Target, the antitoxin and transcriptional regulator HigA from Cytophagales: MKWEKTITTEKEYEKSIARLSNIFGADPDSPEGMEAELLVTLIEKYEKEHYPIALPDPIEAIKETMDRKGFKDKDLIPAIGSKTTVSLVLNRKRALTIDMIRNLADLLGLPLEVLIQPYLLDGKQERVNQKGRYA

Starting minibinder: MTLKENYFRAIKILSGSPETLKAFIEIIGDVLAATESLEDFKEALKEVRDELKEKGRISAPLKIAIDFILENPDDDFDLLR

The site includes a hydrophobic patch on HigA (Leu20, Phe24, Val40), acidic helix faces (Glu44, Glu47, Glu64, Asp67), basic Arg68 and Lys69, and loops around Gly25 and Ala54. All structures and binding changes here are computed, not measured. Every swap is in the binder, and each mutant is compared with the parent, the best design so far.

## Mutant 1

Binder Ala10 rests on target Phe24, Gly56 grazes Ile53, and Ala60 contacts Ile17 and Glu47. Is predicted binding diminished by Ala10→Leu + Gly56→Pro + Ala60→Lys?

Result: Yes, greatly. Leu10 and Lys60 keep the old contacts, but binder Arg57 loses target Pro56 and Glu64. The rigid proline may distort the binder's loop, though no swap is isolated.

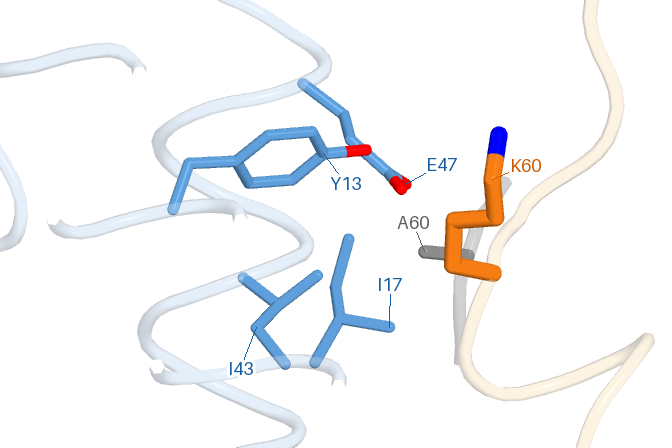
Ala60→Lys by target Tyr13, Ile17, Ile43 and Glu47, with the old side chain gray, the new orange and the target blue. Dashes in these pictures mark polar contacts in a single prediction; only those that persist from model to model count as bonds in the text.

## Mutant 2

Binder Ala44 has no steady contact, Glu51 sits near like-charged target Glu64, and Pro61 packs against Leu20, Val40, Ile43 and Glu44. Would Ala44→Lys + Glu51→Arg + Pro61→Ala leave binding unaffected?

Result: No, predicted binding rises, and this becomes the parent. Lys44 and Arg51 form salt bridges with target Asp67, while Ala61 keeps only Val40. Trading repulsion for attraction plausibly helps, though the swaps share the credit.

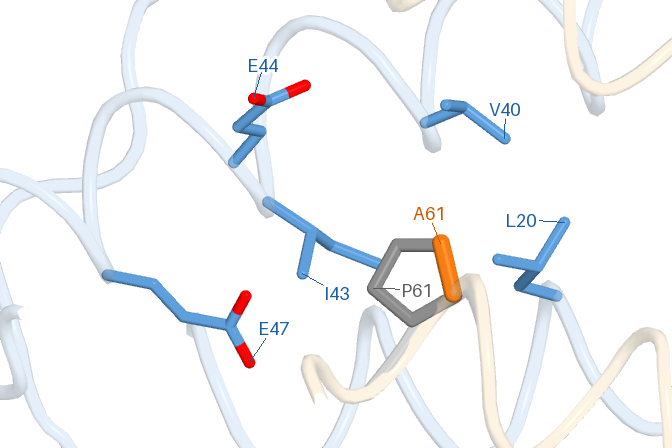
Pro61→Ala by target Leu20, Val40, Ile43, Glu44 and Glu47.

## Mutant 3

Binder Thr20 brushes target Glu44, Arg51 pairs with Asp67, and Leu52 has no steady partner. Does Thr20→Ser + Arg51→Leu + Leu52→Lys reduce affinity?

Result: No, modelled affinity stays about level, and the parent stands. Leu51 packs on target Glu64, while Ser20 and Lys52 make no lasting contact. The Arg51 salt bridge seems dispensable here.

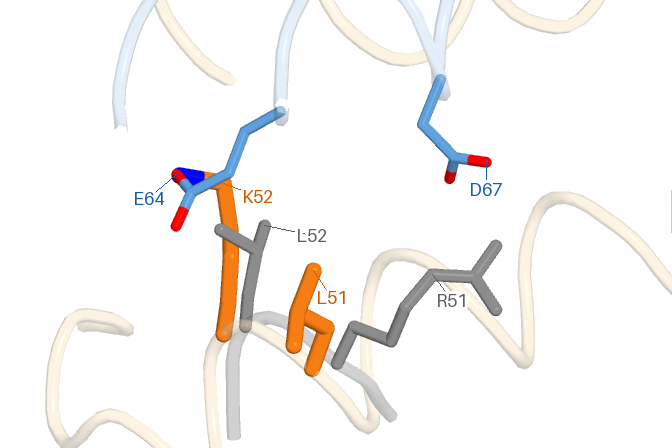
Arg51→Leu + Leu52→Lys by target Glu64 and Asp67.

## Mutant 4

Binder Glu19 pairs with target Lys48 near Glu44, Leu52 is off the interface, and Ile58 grazes Ile53. How does Glu19→Arg + Leu52→Val + Ile58→Arg affect affinity?

Result: Predicted affinity decreases sharply. Arg19 bridges to target Glu44 and Arg58 skims Glu47 and Tyr51, but binder Lys55 and Arg57 lose their salt bridges. Disturbance around the binder's loop may outweigh the new pairing.

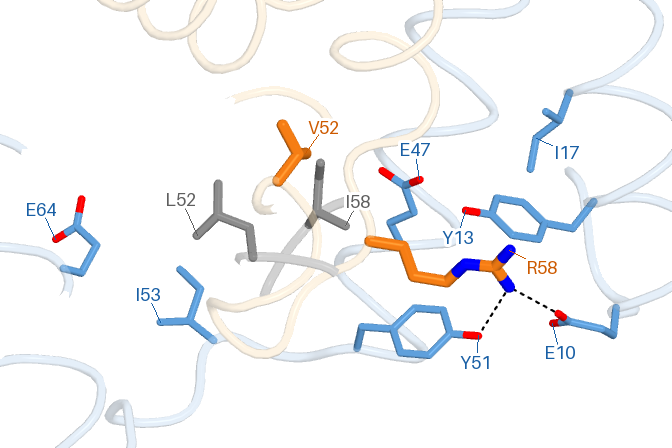
Ile58→Arg + Leu52→Val with target residues including Glu47, Tyr51 and Ile53.

## Mutant 5

Binder Arg57 contacts target Ile53, Ala54, Pro56 and Glu64; Ser59 brushes Glu47 and Ile53; Ala65 rests on Phe24. Would Arg57→Glu + Ser59→Ala + Ala65→Thr be expected to raise or lower binding?

Result: Lower it, most likely by a lot. The mutant cannot be placed reliably on the target, so its contacts are unknown. Repulsion between Glu57 and target Glu64 is one possible cause.

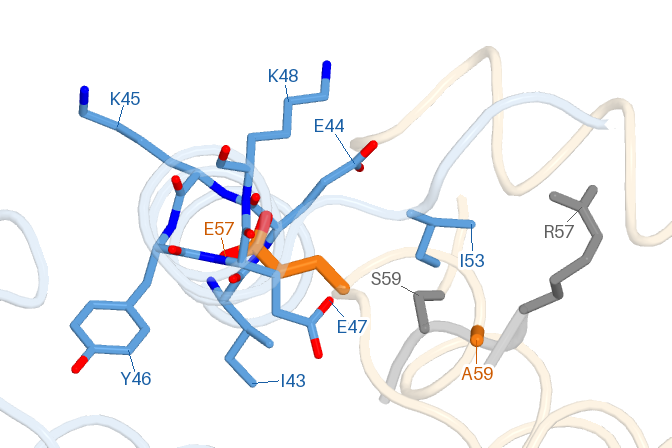
Arg57→Glu + Ser59→Ala, laid onto the parent's pose, near target Glu44, Glu47 and Ile53.

## Mutant 6

Binder Ser15 grazes target Glu37, Gly56 grazes Ile53, and Arg57 hydrogen-bonds to the Ala54 backbone. Is binding diminished with Ser15→Asn + Gly56→Val + Arg57→Ile?

Result: Yes, in the prediction. Asn15 and Val56 remain marginal, and Ile57 only skims target Ile53. Its hydrocarbon side chain can form neither hydrogen bond nor salt bridge, which may explain the drop.

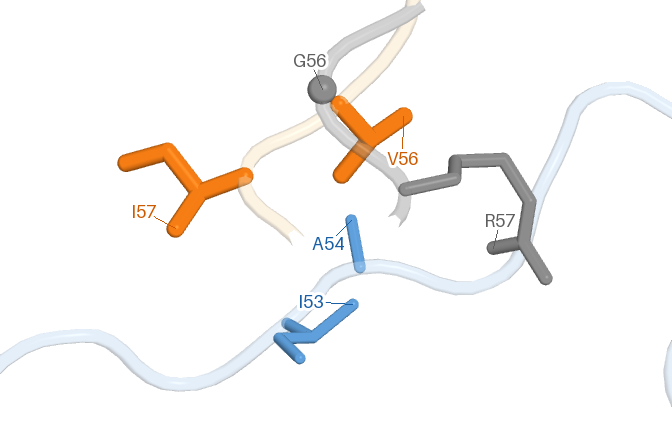
Arg57→Ile + Gly56→Val by target Ile53 and Ala54, with the old binder laid onto the new pose.

## Mutant 7

Binder Ala61 touches target Val40. Is it true that Ala61→Met leaves binding unaffected?

Result: Yes, predicted binding is essentially unchanged, and the parent stays. Met61 also reaches target Leu20, Ile43 and Glu44, and takes over binder Ala60's hydrogen bond to Glu47. The pocket apparently accepts bulk without rewarding it.

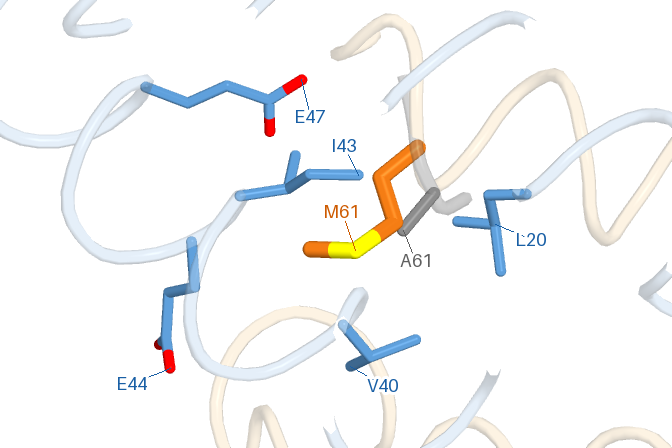
Ala61→Met among target Leu20, Val40, Ile43, Glu44 and Glu47.

## Mutant 8

Binder Ser15 lies just within reach of target Glu37. Does Ser15→Lys reduce affinity?

Result: No, computed affinity is much the same, and the swap is not kept. Lys15 also only brushes Glu37, suggesting that nearby opposite charges add little unless they actually pair.

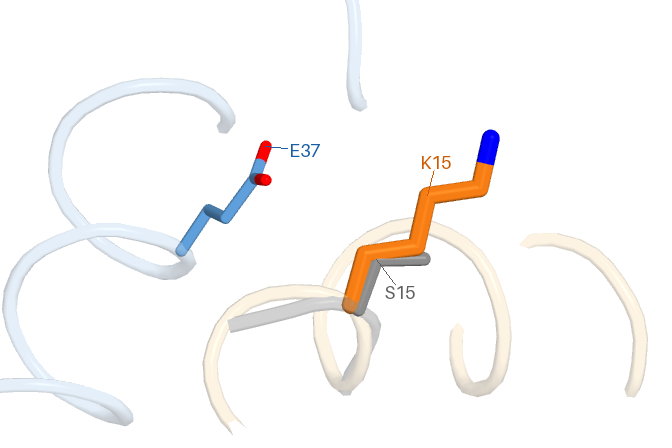
Ser15→Lys beside target Glu37.

## Mutant 9

Binder Ile13 packs against target Phe24 and Ala36, Glu26 has no steady partner, and Asp30 pairs with Arg68 and Lys69. What effect does Ile13→Lys + Glu26→Gly + Asp30→Glu have?

Result: Predicted affinity decreases. Lys13 hydrogen-bonds to the target backbone at Phe24 and Ala26, but Glu30 loses Lys69. Charge on a hydrophobic patch may be costly, and Gly26 could loosen its helix.

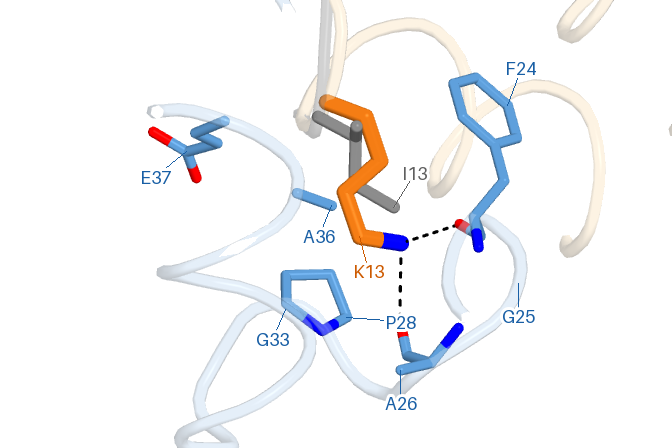
Ile13→Lys by target Phe24, Ala26, Gly33 and Ala36.

## Mutant 10

Binder Leu52 sits in the third helix without steady target contact. Should Leu52→Asn raise or lower binding?

Result: Lower it, the model predicts. Asn52 makes no steady contact either, so the interface offers no explanation. Asparagine may support the helix less well than leucine or lysine.

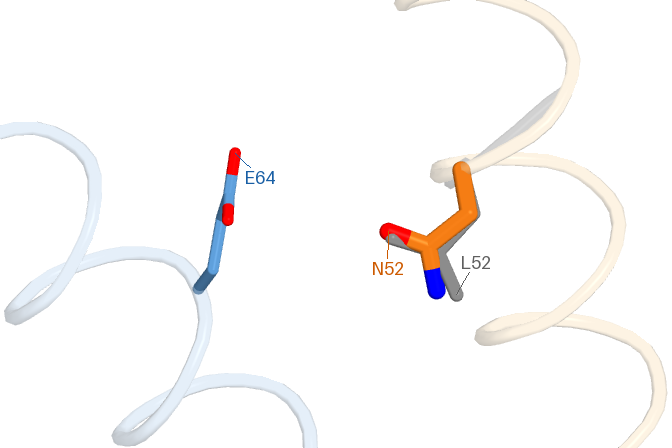
Leu52→Asn with target Glu64.

## Mutant 11

Binder Arg9 hydrogen-bonds to the target backbone at Gly25 and Ala26, Ala34 rests on Lys69, and Ser59 skims Glu47 and Ile53. Is binding diminished by Arg9→Lys + Ala34→Gly + Ser59→Val?

Result: Yes, modelled binding is diminished. Lys9 loses the bond to target Ala26, Gly34 loses Lys69, and Val59 remains marginal. Arginine's forked tip may suit this target loop better, though any swap could contribute.

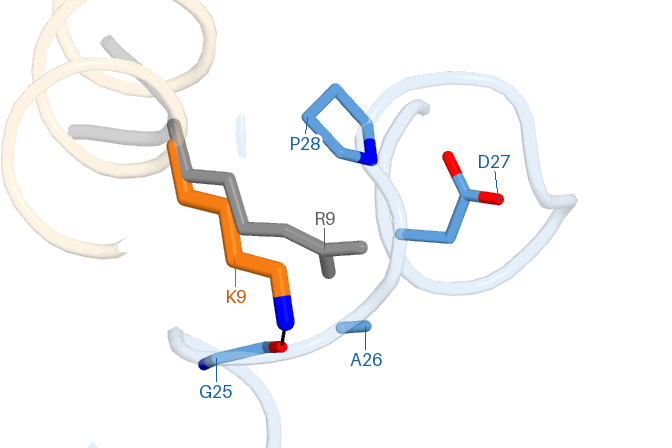
Arg9→Lys by target Gly25, Ala26, Asp27 and Pro28.

## Mutant 12

Binder Leu14 packs on target Phe24 and Val40, Lys44 pairs with Asp67, and Gly56 brushes Ile53. Would Leu14→Ile + Lys44→Ser + Gly56→Ser leave binding unaffected?

Result: No, predicted binding drops. Ile14 keeps only target Phe24, neither serine makes steady contact, and binder Gly16 loses its bond to target Thr41. These scattered losses may add up.

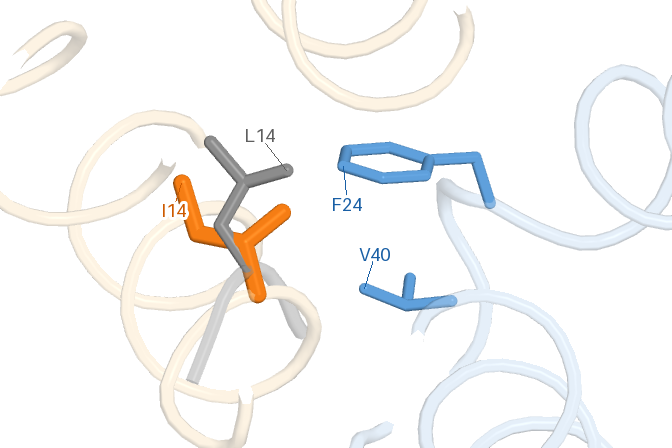
Leu14→Ile by target Phe24 and Val40.

## Mutant 13

Binder Ser15 grazes target Glu37, Gly16's backbone bonds to Thr41, and Arg51 pairs with Asp67. Does Ser15→Asn + Gly16→Tyr + Arg51→Asn reduce affinity?

Result: No, predicted affinity holds roughly steady, and the parent remains. Tyr16 lies against target Glu37, Asn15 loses touch, and Asn51 only skims Asp67. New packing may offset the lost polar bonds.

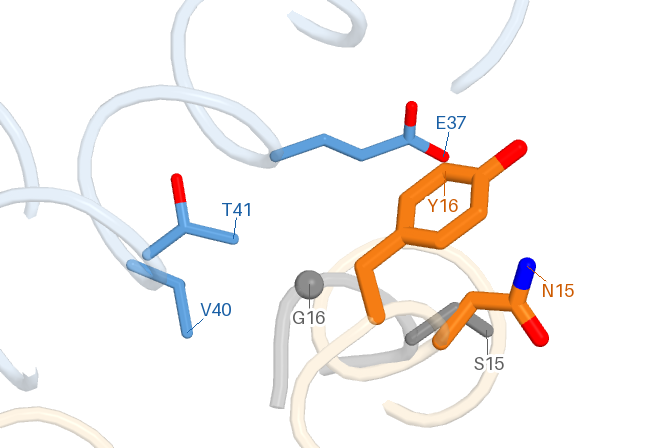
Gly16→Tyr + Ser15→Asn by target Glu37, Val40 and Thr41.

## Mutant 14

Binder Lys44 makes a salt bridge and a hydrogen bond with target Asp67. How does Lys44→Arg affect affinity?

Result: No discernible effect is predicted, so Lys44 stays. Arg44 merely brushes target Asp67, Arg68 and Gly70. Positive charge nearby may suffice, or this bridge may matter little.

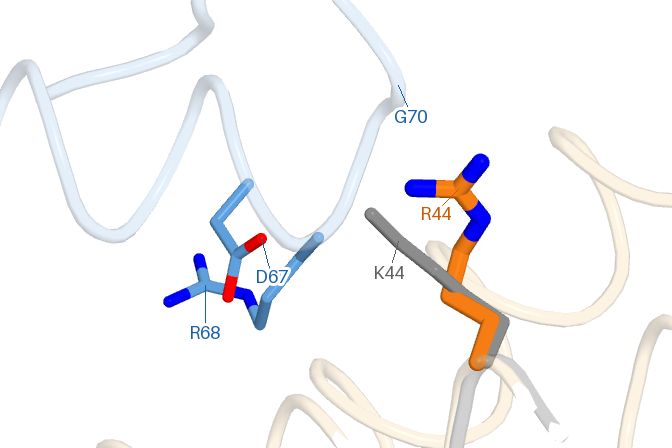
Lys44→Arg by target Asp67, Arg68 and Gly70.

## Mutant 15

Binder Asp30 pairs with target Arg68 and Lys69, Leu52 lacks a partner, and Arg57 holds the Ala54 loop and Glu64. Would Asp30→Lys + Leu52→Val + Arg57→Met raise or lower binding?

Result: Lower it, by the prediction. None of the new residues makes steady contact, and the salt bridges to target Asp67 vanish too. Lys30 is probably repelled by its basic neighbors, and Met57 lacks a polar tip.

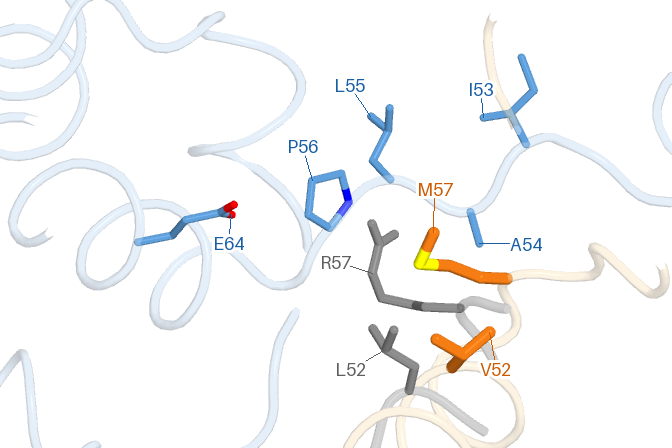
Arg57→Met + Leu52→Val by target Ile53, Ala54, Pro56 and Glu64.

## Mutant 16

Binder Arg57 packs on target Ile53 and Pro56, bonds to the Ala54 backbone and pairs with Glu64. Is binding diminished by Arg57→Gln?

Result: No, predicted binding is enhanced, and this becomes the parent. Gln57 keeps target Ala54 and Pro56, while binder Arg51 and Lys55 pair with Glu64. The backbone hydrogen bond seems to matter more than positive charge, though the contacts do not fully explain the gain.

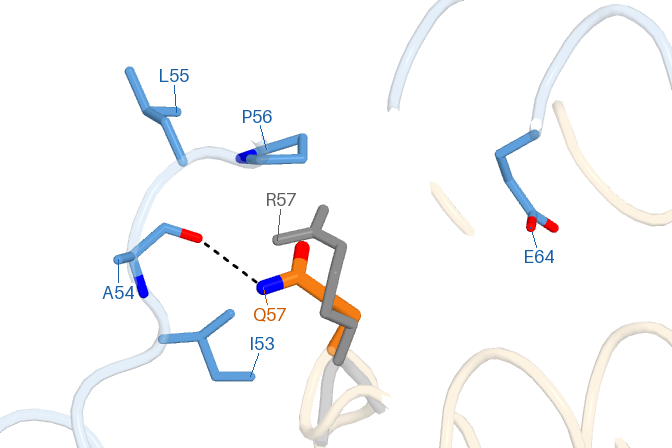
Arg57→Gln by target Ile53, Ala54, Pro56 and Glu64.

## What HigA wants

The best design overall carries Ala44→Lys + Glu51→Arg + Arg57→Gln + Pro61→Ala: MTLKENYFRAIKILSGSPETLKAFIEIIGDVLAATESLEDFKEKLKEVRDRLKEKGQISAALKIAIDFILENPDDDFDLLR

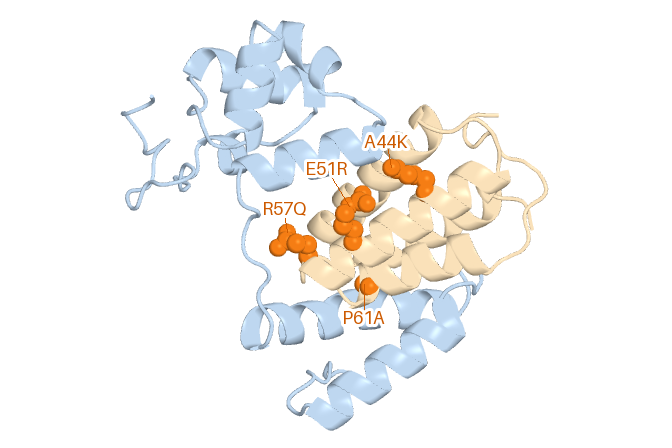
The final complex, with the target pale blue, the binder pale orange and the changed side chains as orange spheres.

The predictions favor hydrophobic cover for target Phe24, supplied by binder Ala10, Ile13, Leu14, Ile64, Ala65 and Phe68, with Arg9 bonding to the adjoining loop. Binder position 57 does best with glutamine, a neutral hydrogen-bond donor to the target's Ala54 backbone.

They also favor complementary charge: binder Asp30 against target Arg68 and Lys69, and basic residues at 44 and 51 near target Glu64 and Asp67, although individual bridges there appear dispensable. Binder positions 15 and 61 tolerate larger side chains without benefit.

Avoid asparagine at binder position 52. More tentatively, since these swaps came in groups, avoid charge at 13, lysine at 30, acidic or hydrophobic residues at 57, and replacing Gly56.